Biochemist: The site on this DUF2505 domain-containing protein from Actinobaculum suis mixes oily side chains with arginines and a lysine. How does a minibinder cover the hydrophobic surface without leaving those charges stranded?

Structural biologist: We can follow that through edits to an 86-residue helical design. Every verdict on binding comes from a prediction for the interface, so structures and outcomes alike are computed, not measured.

Biochemist: Here is the target: MQISHTYTVEAEPAAVLDALLSTELNTARMEKFSISDYEFNTDGAQATLDITVAADRLPKTVGKLLRSGAQATLTMRREDDVVHLEVSTKVPVKVELTLRVAPQVDGTTSAVQATGEVSVNMPLIGSKIEDAVSQRAARALESDAALIAKVAASK

And the starting binder: GKEEEEKRKRFLRLMLELLEALLASDDENDFESFVEILILAGLYNLAYNSKKKNRKHFKKVLEAAKAFFEANGFNVSEFEEVLEEE

Predicted complex (target, then binder):
Amino acid sequence: MQISHTYTVEAEPAAVLDALLSTELNTARMEKFSISDYEFNTDGAQATLDITVAADRLPKTVGKLLRSGAQATLTMRREDDVVHLEVSTKVPVKVELTLRVAPQVDGTTSAVQATGEVSVNMPLIGSKIEDAVSQRAARALESDAALIAKVAASK
Amino acid sequence: GKEEEEKRKRFLRLMLELLEALLASDDENDFESFVEILILAGLYNLAYNSKKKNRKHFKKVLEAAKAFFEANGFNVSEFEEVLEEE
């Protein structure tokens, strides 16, 4: 499933790009979602966020089958004005995005163009999951915009 | 065999019906909805790729799916019917 979504961030492009790979933003994201079991590493150009939703947050029988809990890895890599983003899991669900950050006319705000793909390699159900994930990704990107701006302003 | 394949198809159809109901009912909390989708996709994948000779594993996946949908307020009586046929 293809994704194409453009949204506005109330911050300059350089600040948006710095925030996307920052500890401040990624910690704030985890706090927003009440996730306490994660590890974030960054050198400013690349970043990795490893997330575990603990088995005790899942129904007991599900937790036993998914012994590692629900795990996801978010990776980010910055090249100039672009951030390549990938979300991967132990199930056949993968999200790949390219975020291009450009200045708007006023020079104090940015337009972020998110393009990419949701891949669900499952018979019968894959396309329904792809559609649902794609819709939620677009809304999540817009809701993330306010958090990015807040982190950028705190500099 | 053929009987086991028909049980698998019935289970997968029930999973699809419940997934569609879940997706239709949740449009406000994108992260929680995403977590629910990932859990269901994992359960579906485990059920779909279960080896025919591993009936114990298949039954555990059905029980996990039942528990997941019960926790989300769905009727699970059809899952119980499939479990009884095992």

How do they meet?

Structural biologist: Mostly through the binder's second helix, with help from its first and third. Binder Phe34 and Ile37 rest against target Val133, while binder Glu20 and Asp30 form salt bridges with target Lys128 and Arg139. Each step edits the parent, meaning the leading design at that point, and is judged against it.

Biochemist: Take L19F and K60F, in the first and third helices.

Structural biologist: Predicted affinity is essentially unchanged, so the parent stays. Leu19 lies against target Ile125, whereas the phenylalanine meets Ile129. Phe60 settles onto target Leu65, which the lysine only grazes. These new hydrophobic contacts bring no net benefit.

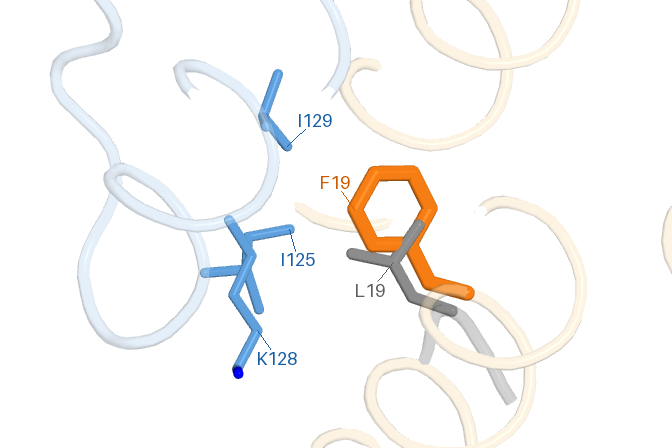
L19F beside target Ile125, Lys128 and Ile129, with the old side chain gray, the new one orange and the target blue, as in all the close-ups. Throughout, dashed lines are the polar contacts of just the one model drawn; the text counts only contacts that most of the models share.

Biochemist: What about F31R with I39S, both in the second helix?

Structural biologist: That variant is a poorer predicted binder. In the parent, Phe31 covers target Phe33 and Ile35, and Ile39 meets target Leu58. The variant cannot be placed reliably, so its contacts are unknown. Putting a charge and a small hydroxyl against oily patches is a plausible cause, though either edit could dominate.

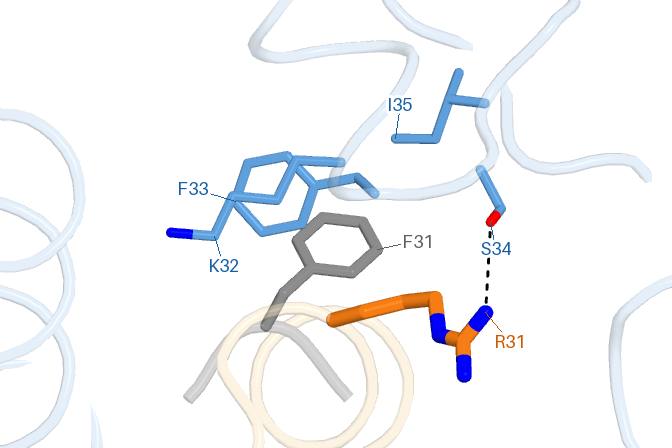
F31R with target Lys32, Phe33, Ser34 and Ile35.

Biochemist: And L19Q together with I37T?

Structural biologist: Predicted affinity decreases, and the binding mode becomes uncertain. Leu19 normally contacts target Ile125, and Ile37 spans target Val133 and Arg136. Both replacements are more polar and threonine is also shorter, so I suspect that hydrophobic cover along this target helix suffers.

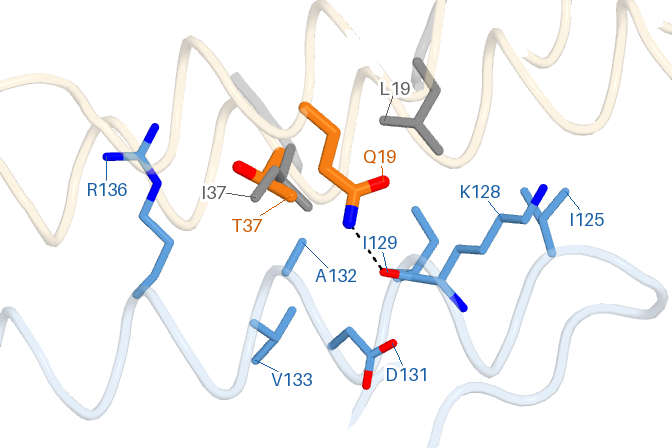
I37T and L19Q near target Ile125, Ile129, Val133 and Arg136.

Biochemist: How do E20Q, D26Y and S33Y fare?

Structural biologist: Together they are predicted to bind more weakly, with no trustworthy arrangement of the complex. Glutamine cannot keep Glu20's salt bridge to target Lys128, and tyrosine may be awkward where binder Ser33 hydrogen-bonds to target Arg136. Asp26, in a loop, has no lasting partner on the target. The three effects cannot be separated.

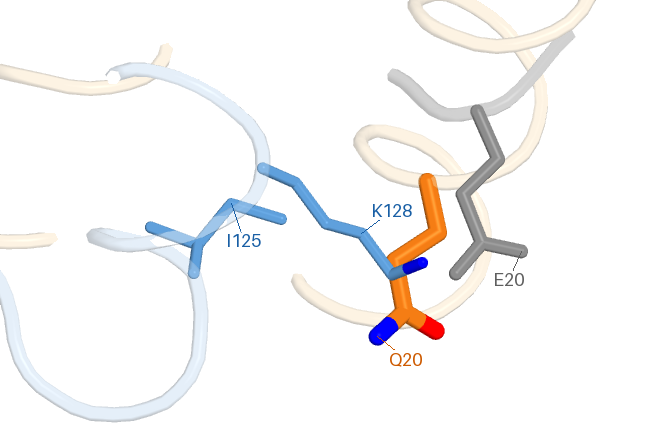
E20Q next to target Ile125 and Lys128.

Biochemist: Suppose we take F31L and A41E.

Structural biologist: The result is a poorer predicted binder whose position on the target is unresolved. Leucine keeps position 31 hydrophobic, though it gives up the ring facing target Phe33 and Ile35. Ala41 sits against target Met122, where a glutamate would probably pay to shed its water without finding a countercharge. That is my suspicion, but it isn't isolated.

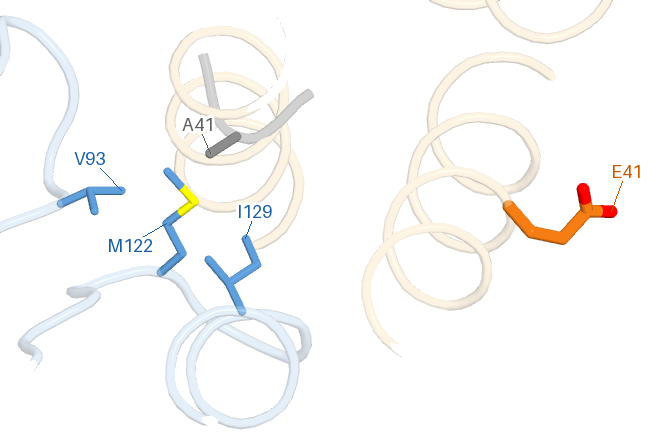
A41E, with the variant laid onto the earlier design's pose, among target Val93, Met122 and Ile129.

Biochemist: What happens with D30N and V61A?

Structural biologist: Predicted affinity decreases, and no dependable complex emerges. Asp30 lies between target Arg136 and Arg139 and pairs with the latter. Asparagine has nearly the same shape but no charge, which may matter here. Binder Val61 only brushes target Leu65, though shrinking it could also disturb the binder's own packing.

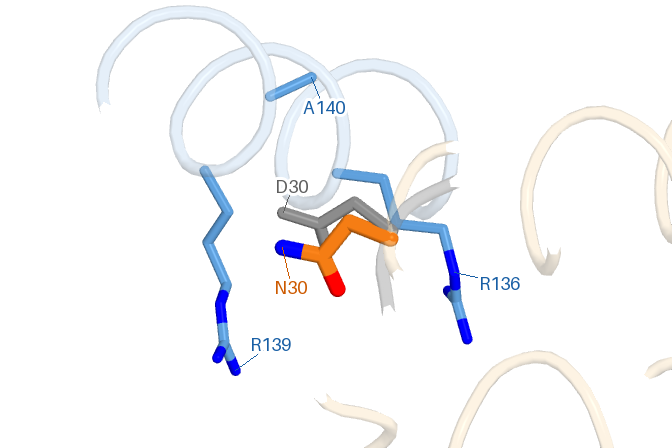
D30N alongside target Arg136, Arg139 and Ala140.

Biochemist: Next, E20T and L46Y.

Structural biologist: This pair is predicted to bind more weakly, again without a reliable placement. Threonine removes the charge that Glu20 offers target Lys128, while tyrosine enlarges a residue that just skims target Leu66. Both variants lacking Glu20 have now lost ground, which hints that the acid is useful, although neither changes it alone.

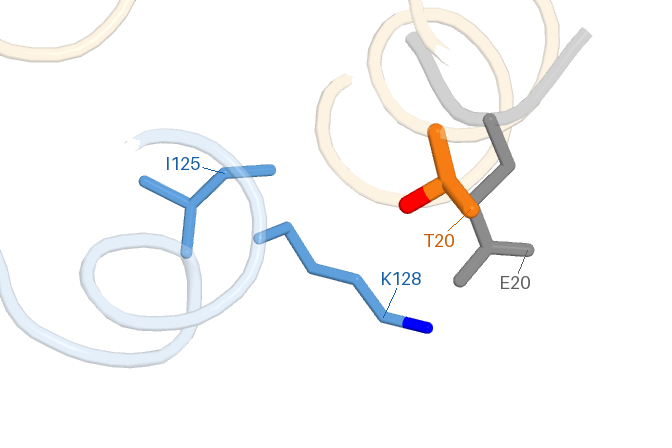
E20T facing target Ile125 and Lys128.

Biochemist: Consider L16R with Y44N.

Structural biologist: We get a poorer predicted binder, too uncertain in position to read contacts from. In the parent, Leu16 and Tyr44 both cover target Ile125. Tyr44 also lies against target Met122 and hydrogen-bonds to the backbone of Pro123. Asparagine probably cannot replace that broad surface, and arginine would bring positive charge near target Lys128.

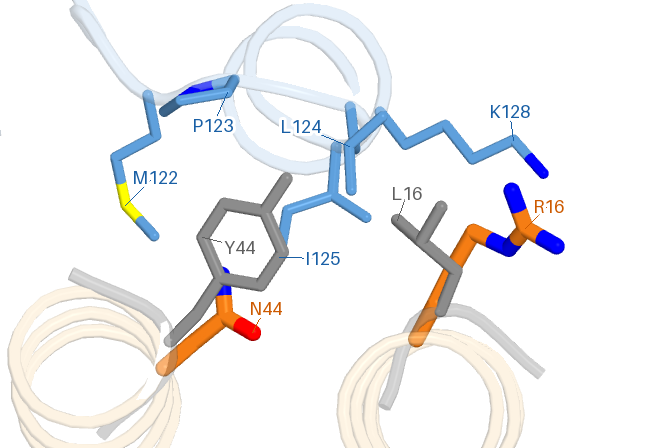
Y44N and L16R by target Met122, Pro123, Ile125 and Lys128.

Biochemist: L23F and A41I both add hydrophobic bulk. What follows?

Structural biologist: Predicted affinity decreases, and the docking is left in doubt. Leu23 fits against target Ala132, and Ala41 against target Met122. The chemistry suits those neighbours, so size is the likelier trouble: either larger side chain might hold the surfaces apart.

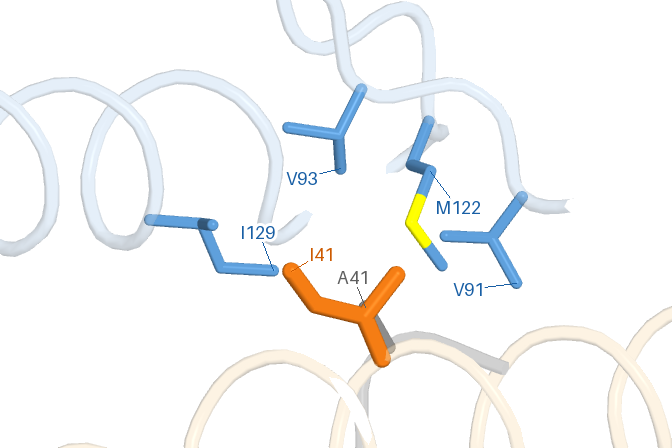
A41I amid target Val91, Val93, Met122 and Ile129.

Biochemist: What about L46Y again, this time with I39V?

Structural biologist: Predicted binding holds about level, and the parent is kept. Val39 only grazes target Leu58, Val62 and Leu66, where isoleucine sits firmly against Leu58. Tyr46 now rests on target Leu66 and hydrogen-bonds to the backbone of Leu65, so a loss and a gain may cancel. That tyrosine is tolerated here also points toward E20T as the earlier problem.

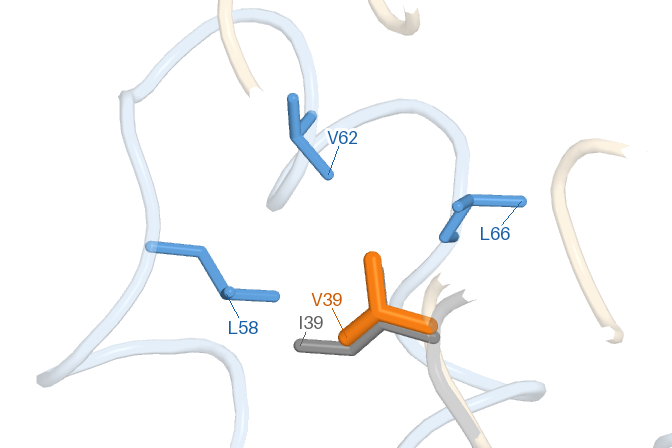
I39V with target Leu58, Val62 and Leu66.

Biochemist: And E4Y plus A41V?

Structural biologist: Predicted affinity increases, and this becomes the parent. Position 4 has no persistent target contact with either residue. Where Ala41 meets only target Met122, valine also reaches Val91, Pro92, Val93 and Ile129. Elsewhere, binder Phe34 gains target Val87 and Val93, and binder Glu32 pairs with target Arg57. Valine is the likely contributor, apparently filling a hydrophobic pocket that may be too tight for isoleucine, though neither is tested alone.

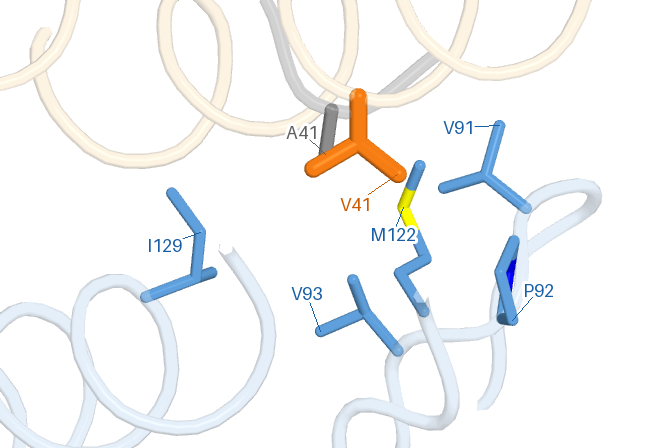
A41V surrounded by target Val91, Pro92, Val93, Met122 and Ile129.

Biochemist: From that parent, what do F31V and S33Q do?

Structural biologist: They leave predicted affinity about where it is and are not kept. Val31 retains target Phe33 but loses Ile35 and Ile51. Gln33 hydrogen-bonds to target Arg136 as serine does. The Glu32 salt bridge disappears, as do binder Ile37's contacts with target Ile129 and Arg136. The contacts don't explain why those losses cost so little, but the ring at 31 is evidently dispensable here.

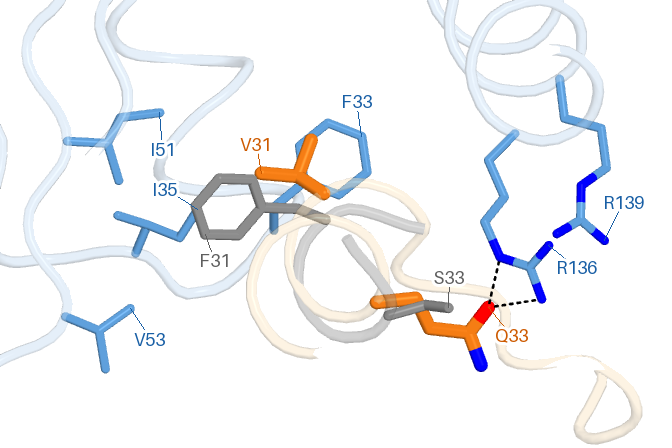
F31V and S33Q near target Phe33, Ile35, Ile51 and Arg136.

Biochemist: How about L23T and I37M?

Structural biologist: There is no appreciable change in predicted binding, so the parent stands. Thr23 still meets target Ala132. Met37 keeps isoleucine's contacts with target Ile129, Val133 and Arg136 and adds Ala132, while the Glu32 salt bridge is lost. A flexible hydrophobic chain seems to serve at 37, and position 23 accepts something smaller.

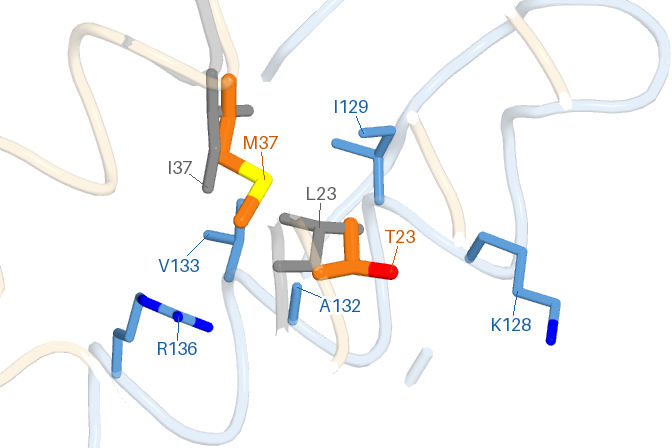
I37M and L23T against target Ile129, Ala132, Val133 and Arg136.

Biochemist: Take I39V, Y44E and K60L together.

Structural biologist: The variant is predicted to bind more weakly and has no credible placement. Ile39 contacts target Leu58 and Leu66, and Lys60 skims target Leu65, but earlier variants tolerate valine at 39 and a hydrophobic residue at 60. Suspicion therefore falls on Y44E, which swaps the ring covering target Met122 and Ile125 for a charge.

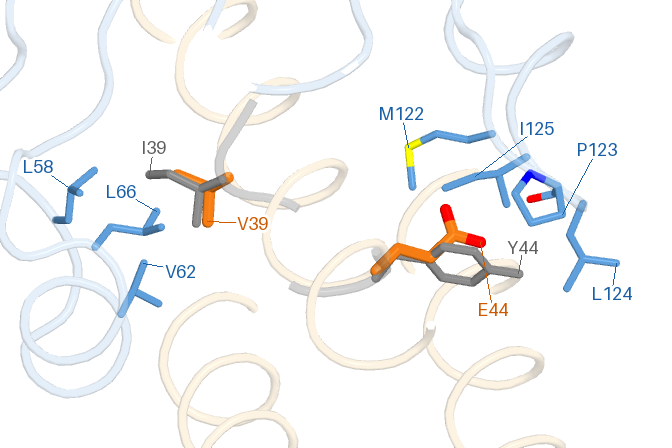
Y44E and I39V with target Leu58, Leu66, Met122 and Ile125.

Biochemist: D27E and D30E each lengthen an acid by one methylene. With what result?

Structural biologist: A better predicted binder, and both edits carry forward. Loop residue 27 grazes target Arg139 before and after. Glu30 lies along target Arg139 and Ala140, giving up aspartate's salt bridge and its contact with Arg136. The contacts don't readily explain the gain. Glutamate's greater liking for helices may help, while keeping negative charge near the arginines.

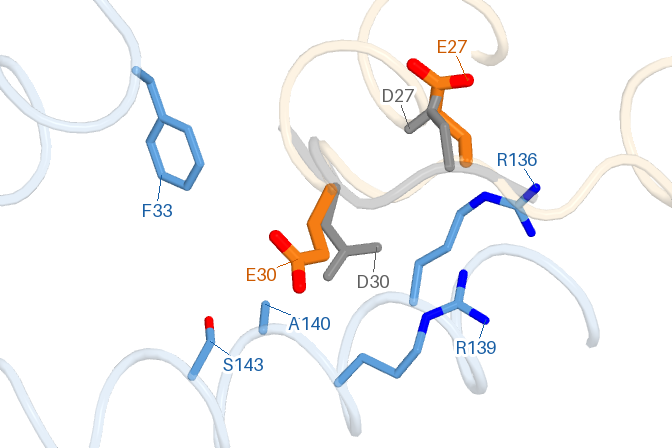
D30E and D27E around target Arg136, Arg139 and Ala140.

Biochemist: What comes of Y44W and L46K?

Structural biologist: Predicted affinity increases, giving a new parent. Trp44 keeps target Met122 and Ile125 and adds Leu124. Lys46 lies against target Leu65 and Leu66, which leucine only brushes, presumably using its methylenes while the charge stays solvated. Binder Leu16 shifts from target Ile125 to Lys128, Leu19 loses target Ile129, and binder Leu23 and Ala67 gain target Lys128 and Pro59, respectively. A broader ring suits this oily loop, but the credit belongs to the pair.

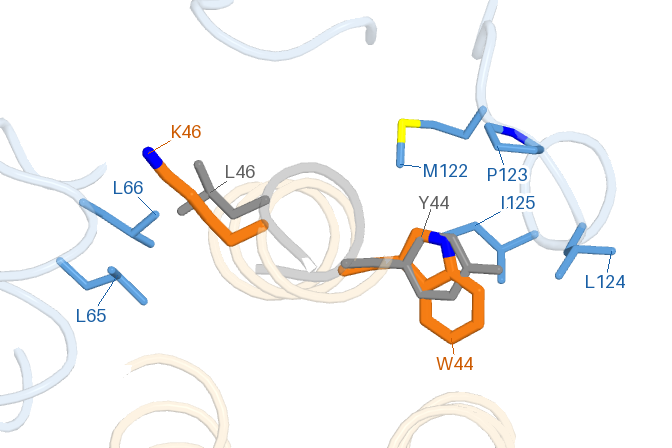
Y44W and L46K beside target Leu65, Leu66, Met122, Leu124 and Ile125.

Biochemist: And E30W with A67I?

Structural biologist: That makes a poorer predicted binder, so neither is kept. Trp30 adds target Phe33 to Arg139 and Ala140, and Ile67 extends from target Pro59 to Thr61 and Val62. Yet despite other gains, binder Leu23, Phe31 and Phe34 lose target Ile129, Ile51 and Val87, respectively. The bulk may shift the binder out of its seat, and, as with D30N, an acid near the arginines is gone.

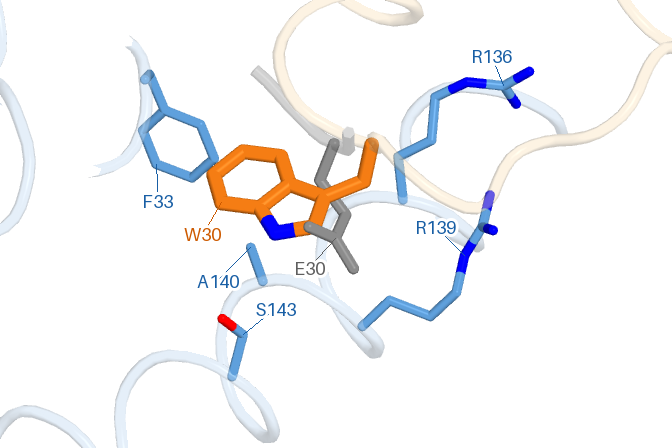
E30W among target Phe33, Arg136, Arg139 and Ala140.

Biochemist: What do L19I, N45Q and F79L give?

Structural biologist: They are predicted to bind more tightly, and all are kept. Ile19 only lightly touches target Ile125 and Ile129, where leucine rests on Ile125. Gln45 meets target Met122 just as asparagine does. Position 79, in the fourth helix, stays clear of the target, and binder Leu16 loses target Lys128. Nothing in these contacts accounts for the gain, which might arise within the binder.

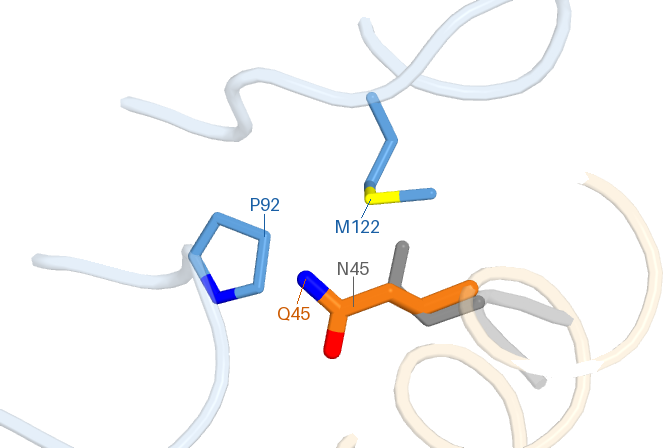
N45Q next to target Pro92 and Met122.

Biochemist: Which design comes out ahead overall?

Structural biologist: That one, a far better predicted binder than the start, with a confidently modelled interface. It carries E4Y, L19I, D27E, D30E, A41V, Y44W, N45Q, L46K and F79L.

Its sequence is: GKEYEEKRKRFLRLMLELIEALLASDEENEFESFVEILILVGLWQKAYNSKKKNRKHFKKVLEAAKAFFEANGFNVSELEEVLEEE

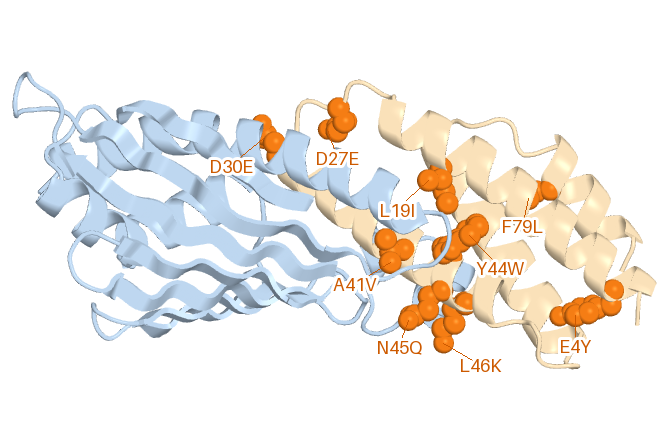
The whole final complex, with the target pale blue, the binder pale orange and side chains that differ from the start as orange spheres.

Biochemist: So what does this target want from a binder?

Structural biologist: The predictions favor a helix with a well-fitted hydrophobic face. Binder Phe34, Ile37 and Leu38 cover the surface around target Val93 and Val133, although 34 and 38 are never varied. Position 41 seems to want a compact branched residue such as valine, and 44 a large aromatic against target Met122, Leu124 and Ile125. Positions 19, 31 and 39 accept more than one hydrophobic residue, and 46 suits a long side chain against target Leu65 and Leu66.

At the charged edge, the predictions favor binder acids at 20 and 30, near target Lys128 and Arg139, even without a formal salt bridge, and serine or glutamine at 33 to hydrogen-bond with target Arg136. They disfavor variants that strip those acids, put polar or charged residues at 19, 31, 37, 39, 41 or 44, or add large rings at 23, 30 or 33. Because the edits always come in groups, each of these preferences remains an inference.